The target was a stress-response A/B barrel domain-containing protein from Tremellales, and the sequence shown may be one domain of it.

Target sequence: MTIYHVVSFSTADATSLAEITKGLRALKTTCVKPDGKPYIKSLHGGSQTSKEGRDHGMQVAFILEFENDEDLQYYLFTDEVHDQFKTKAGKEYQATGVVVLDFEDGVYPS

Starting binder, 71 residues: QDEYERFFDFVQRERYEELGKKSAQFAQMFALAERYRNNPRFYRLLAESFYNIFKRKYPEDFARVFKEFQQ

The predicted pose of the binder on its target:
């Protein structure tokens, strides 16, 4: 069942924003299982451009697609490349806000 | 059963509370081990990743605990 991982960032300055963006975009190809195979099915993202006043200061957003929950859990807690990116994002790139949403396609609140 | 899985089993049995308190990531990995206990392929990946992450992030603790596992 397709799983989507939505993440957005705010940062202290434009340099930090560019570095977080570059680092996250690279994960599509650098996040691999121990056998060397990539497992993120798709990665899309872009600068926040909504004018409705509901962005909450977020500056860039990404949508990652995983084939199943196992791959999402591997990404979140097990993938060492992703883990190193998270450490960099917090310490070196001065992320000031992060919003993360995970959902299974087609599954809504009852 | 390979050495990654045997070490991961040892850690969960003997160092569960210590390592779970040290790292929220390890606490989550232990929860995943229970959740996916009937999925041998995922369990093997989890065990190998735990080994590598533990060794990288906490090298002194890893050396101590791995030596205990070998005894």

Every structure and binding effect described here was computed, not measured, and would need experiments to confirm it.

The first design combined L32R in the binder's helix 2 with E48D and R56V in helix 3. The starting binder, which served as the reference, had no reliably predicted placement on the target, so no contacts could be assigned to the old residues. The triple mutation was predicted to compromise affinity for the target, and the reference stood. The new side chains could not be placed reliably either. L32R put charge where there had been a nonpolar side chain, which may have hurt, but the three effects cannot be separated.

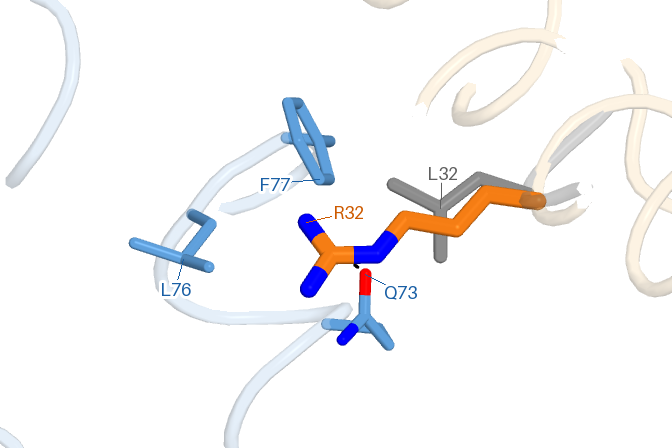
Close-up of L32R, with the old side chain in gray, the new one in orange and target residues Q73, L76 and F77 in blue; the old binder is laid onto the new pose. Dashes in these pictures mark polar contacts in a single prediction; the text counts only contacts that most of the models share.

The next design carried one substitution, Y36F, in helix 2 of the binder. It removed a hydroxyl and kept the aromatic ring; what Y36 touched was still unknown. Y36F, compared with the reference, was predicted to preserve affinity, and it was not carried forward. With the placement still uncertain, the most that can be inferred is that the hydroxyl was not decisive in this background.

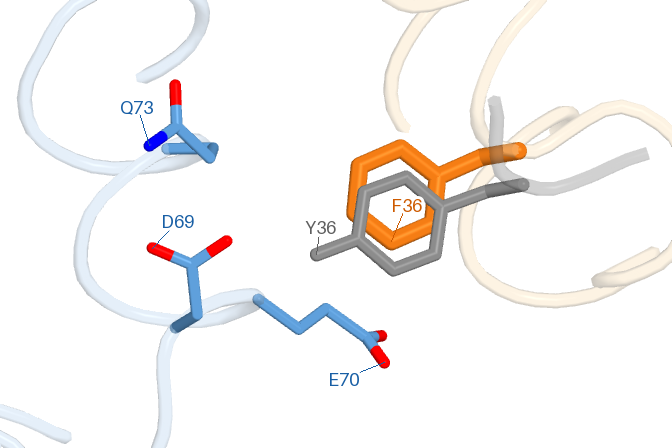
Close-up of Y36F, with target residues D69, E70 and Q73.

Q25E in helix 2 was then combined with L45I and E48I in helix 3. None of the three original residues had an assignable contact. As for this trio, the binder was expected to end up binding worse, so the reference was kept. L45I merely reshaped a nonpolar side chain, while the other two changed charge. Without a dependable pose, the contacts could not say which mattered.

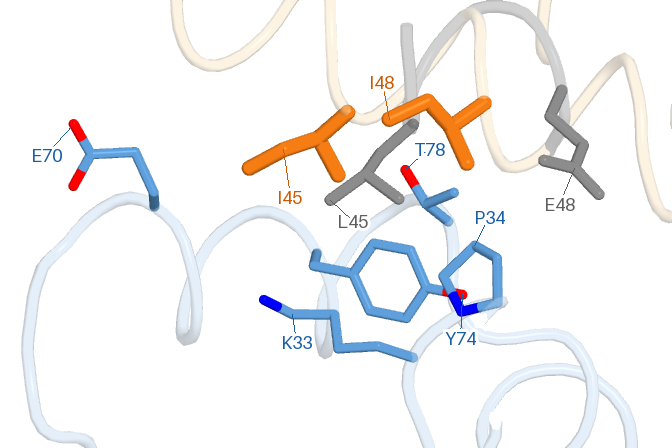
Close-up of L45I and E48I, with target residues K33, P34, E70, Y74 and T78.

Q25N tested position 25 alone, shortening the side chain while keeping its amide. The partners of Q25 were not yet known. The modelled verdict on Q25N was simple: it bound the target worse, and Q25 stayed. No new contact could be assigned, but the shorter reach of asparagine is a plausible reason.

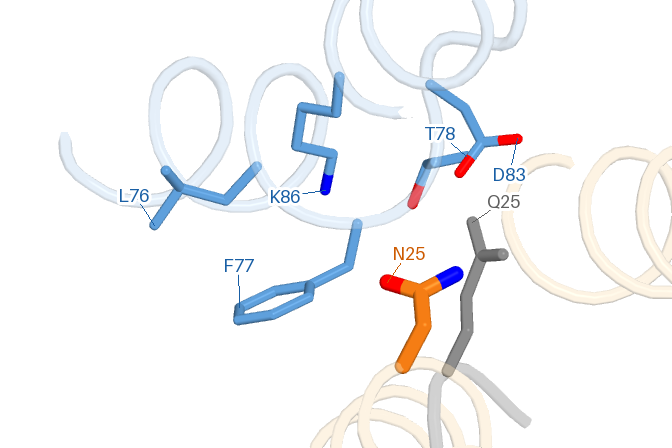
Close-up of Q25N, with target residues L76, F77, T78, D83 and K86.

Three positions changed together in the next design: E14R in helix 1, A24S in helix 2 and E48V in helix 3, all without assignable contacts beforehand. The likely effect, by prediction, was that binding became neither stronger nor weaker, and none of the three was adopted. The new residues had no reliable contacts, and a gain at one position could have hidden a loss at another.

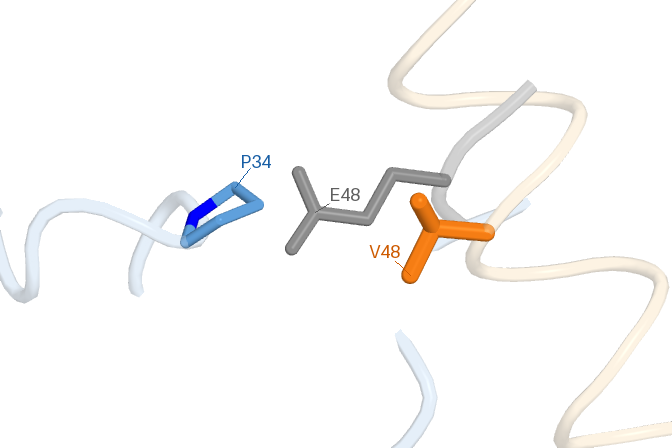
Close-up of E48V, with target residue P34.

F42I replaced an aromatic side chain in helix 3 with a smaller, branched aliphatic one. The surroundings of F42 were unresolved. The substitution was predicted to compromise affinity, and F42 was retained. The pose gave no direct explanation, though loss of the aromatic ring is a reasonable suspect.

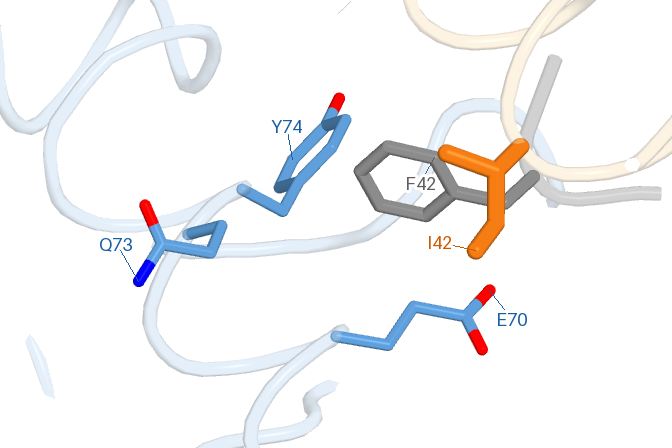
Close-up of F42I, with target residues E70, Q73 and Y74.

E48R, N52K and K57F, all in helix 3, came next. The original residues again had no dependable contacts. Compared with the reference, the combination was predicted to reduce affinity, and it was set aside. Two substitutions added positive charge and one removed it, so the result cannot be pinned on any one of them.

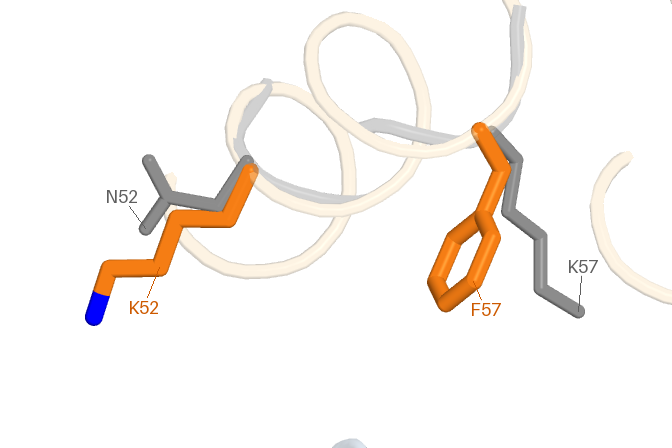
Close-up of K57F and N52K, with the old binder laid onto the new pose; no target residue is close enough to be drawn.

M29Q exchanged a flexible nonpolar side chain in helix 2 for a polar one of similar length. No partner could be named for M29. As for M29Q, the binder was predicted to end up binding about as well as before, and M29 remained. Similar size may have helped the position tolerate the change in polarity.

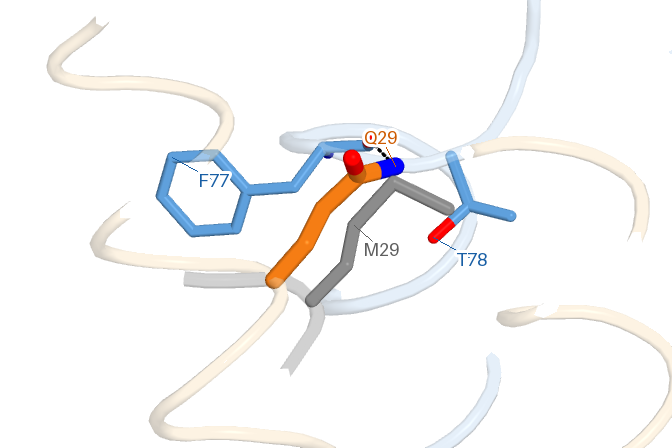
Close-up of M29Q, with target residues F77 and T78.

L45D, S49G and N52K were introduced together in helix 3, again from residues without assignable contacts. The computed answer was that this binder bound the target far better, and all three substitutions entered the reference. Its pose was now predicted with confidence. D45 lay against target P34 and Y74, G49 came only lightly near T78, and K52 made slight contact with E80. Opposite charges may have favored K52 beside E80, but the gain belongs to the set.

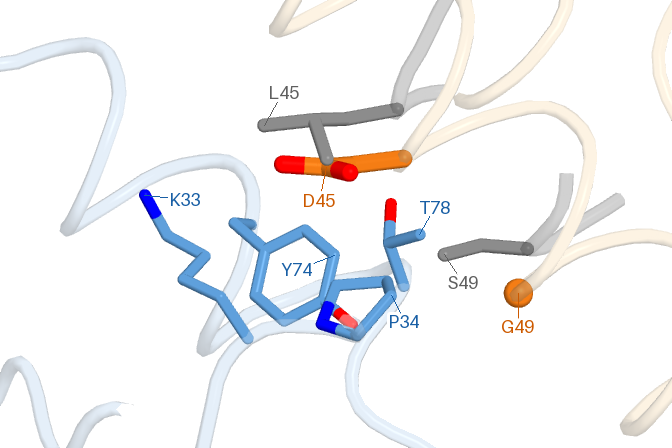
Close-up of L45D and S49G, with target residues K33, P34, Y74 and T78.

E48V was now tried alone. In the updated reference, E48 in helix 3 rested against target P34. The likely effect of E48V was stronger binding, by a plain predicted margin, and it was carried forward. V48 kept the contact with P34, and a nonpolar side chain probably suits proline better than a charged one. Elsewhere, binder R41 now sat near the like-charged K37 of the target, which would not be expected to help.

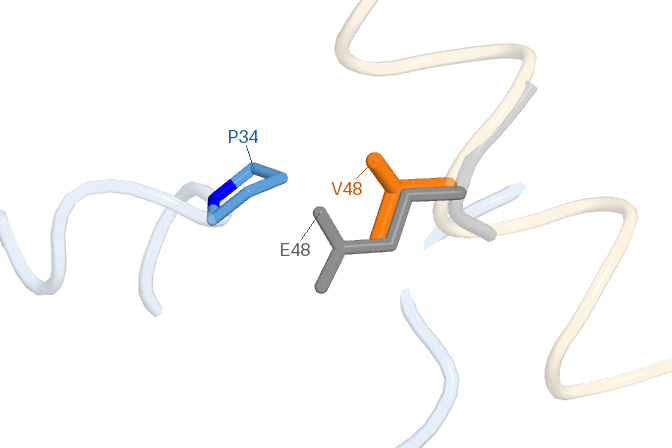
Close-up of E48V, with target residue P34.

The next design joined F42N, D45W and I53N. In the reference, F42 lay against target E70, D45 against P34 and Y74, and I53 against T78, E80 and D83. The triple mutation was predicted to compromise affinity severely, and the reference was unchanged. None of the new residues had a reliable contact. Losing two large nonpolar side chains to asparagine may have weakened the interface, but D45W changed at the same time.

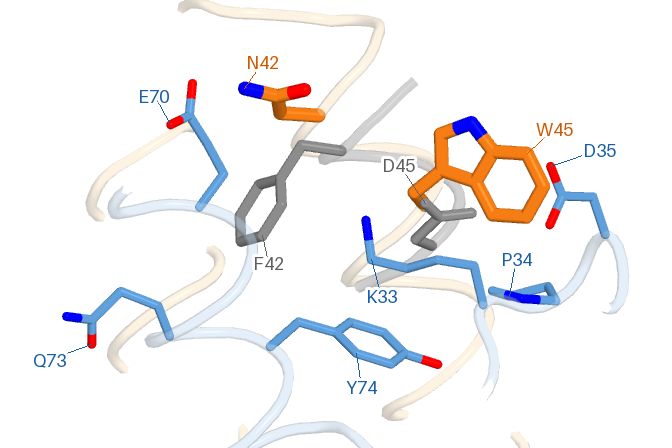
Close-up of D45W and F42N, with target residues K33, P34, D35, E70, Q73 and Y74; the variant is laid onto the earlier design's pose.

Y36D, V48I and I53V followed. Y36 hydrogen-bonded to target D69 and lay against E70; V48 touched P34; I53 met T78, E80 and D83. Compared with the reference, this set was predicted to reduce affinity by a wide margin, and it was dropped. D36 sat near E70, where two negative charges would repel, a likely contributor. I48 kept P34, V53 retained only a light touch on T78, and binder L32 lost its contact with F77.

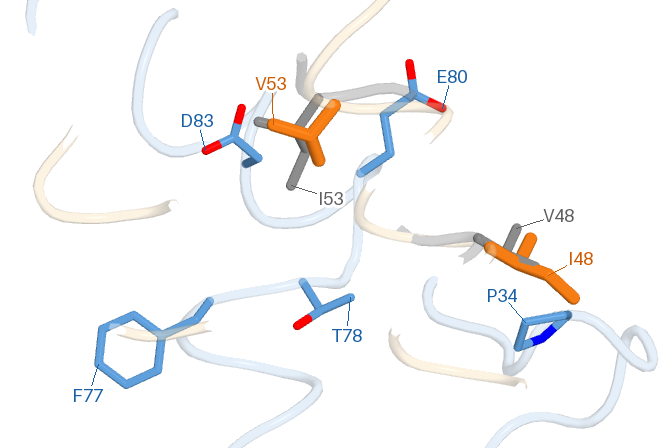
Close-up of I53V and V48I, with target residues P34, F77, T78, E80 and D83.

A24D placed a negative charge in helix 2, at a position with no steady target contact. As for A24D, the binder was predicted to end up binding about as well as before, and A24 stayed. D24 made no steady contact either, which fits the small effect.

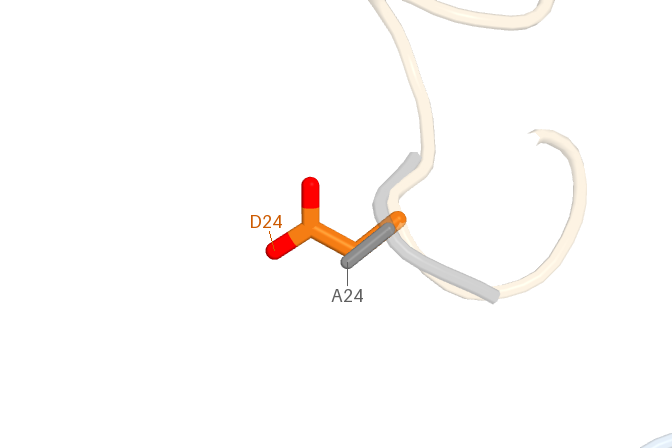
Close-up of A24D; no target residue is close enough to be drawn.

M29Q was tried again, now on the improved reference, where M29 only grazed target F77 and T78. By prediction, it bound the target about the same, and M29 was kept. Q29 formed a hydrogen bond to the backbone of F77, and binder D45 gained a salt bridge with K33. These contacts brought no predicted gain; perhaps the lost nonpolar surface offset them.

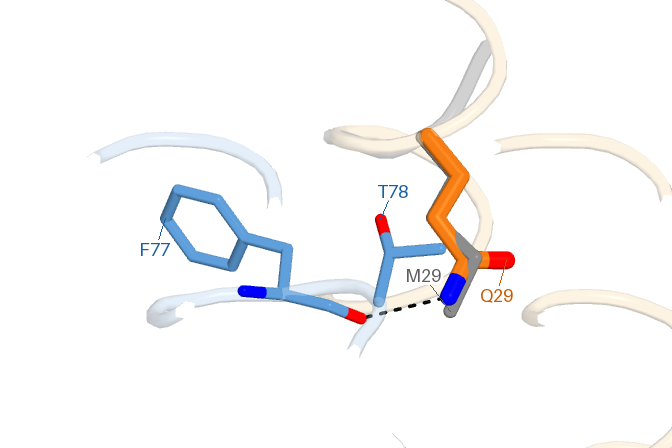
Close-up of M29Q in the improved background, with target residues F77 and T78.

Y36L was combined with K52E and R56I. Y36 had its hydrogen bond to D69 and its contact with E70; K52 lay along E80; R56 touched E80 and Q84 and formed salt bridges with E80 and D83. The likely effect of the set was much weaker binding, by prediction, and the reference stood. No replacement had a dependable contact. Removing positive charge opposite the target's acidic residues probably contributed, though Y36L could have too.

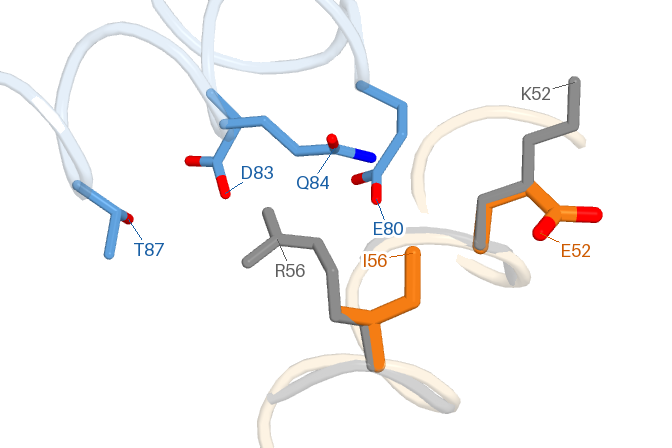
Close-up of R56I and K52E, with target residues E80, D83, Q84 and T87; the variant is laid onto the earlier design's pose.

F42L tested position 42 alone, where F42 lay against target E70. The substitution was predicted to compromise affinity strongly, and F42 was retained. L42 still touched E70, and R41 no longer sat near K37, which should have been no disadvantage. The listed contacts therefore do not explain the large loss; the missing aromatic ring is the simplest suspect.

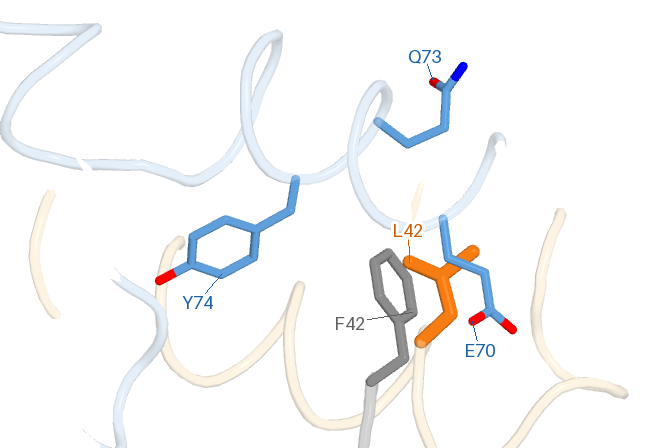
Close-up of F42L, with target residues E70, Q73 and Y74.

Q25N, Y36H and R41E were then combined. Q25 hydrogen-bonded to D83 and to the backbone of F77; Y36 bonded to D69 and lay against E70; R41 paired with D35 while sitting near K37. Compared with the reference, the trio was predicted to reduce affinity, and it was not adopted. N25 kept the F77 backbone bond and packed on F77 but lost D83, H36 kept only E70, and binder N39 lost its bond to E70. E41 faced the like-charged D35, a probable part of the penalty.

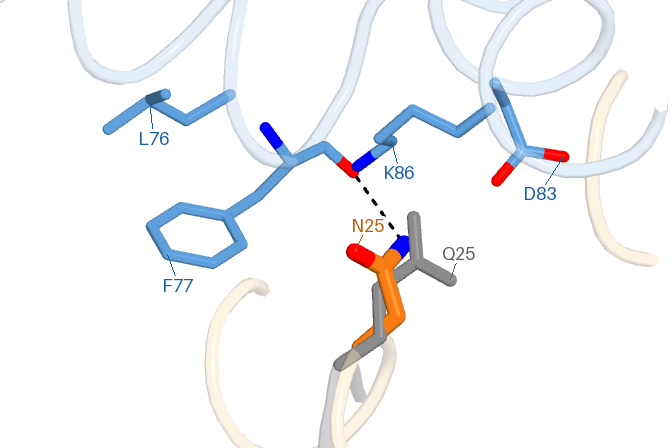
Close-up of Q25N, with target residues L76, F77, D83 and K86.

The best design overall was therefore the one carrying L45D, S49G and N52K plus E48V, predicted to bind far better than the starting binder.

Best binder sequence: QDEYERFFDFVQRERYEELGKKSAQFAQMFALAERYRNNPRFYRDLAVGFYKIFKRKYPEDFARVFKEFQQ

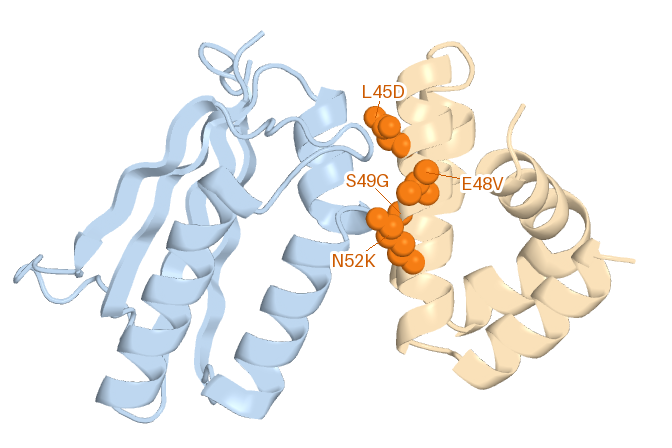
The whole complex, with the target in pale blue, the binder in pale orange and the side chains that differ from the starting binder as orange spheres.

The predictions favor a binder whose helices 2 and 3 carry the interface. At position 42 they favor phenylalanine: isoleucine and leucine each did worse alone. Position 48, beside P34, wants a modest nonpolar side chain; valine beat glutamate once the pose was settled. Aspartate at 45 suits the neighborhood of P34, Y74 and K33, although it arrived with S49G and N52K, so its own share is unknown.

Facing the target's acidic E80 and D83, positive side chains at 52, 56 and 57 make chemical sense, and losing them coincided with weaker predicted binding, though only in combinations. Glutamine at 25 reaches D83 and the F77 backbone, and its shortening to asparagine was unfavorable alone in the starting background. Isoleucine at 53 supplies nonpolar contact, but its replacements were never isolated. At 36, an aromatic residue seems sensible: phenylalanine was tolerated early, while aspartate, leucine and histidine appeared only in weaker combinations.

What to avoid is negative charge near E70, E80, D83 or D35, and smaller substitutes for F42. Positions 24 and 29 look permissive, so changes there are less likely to matter.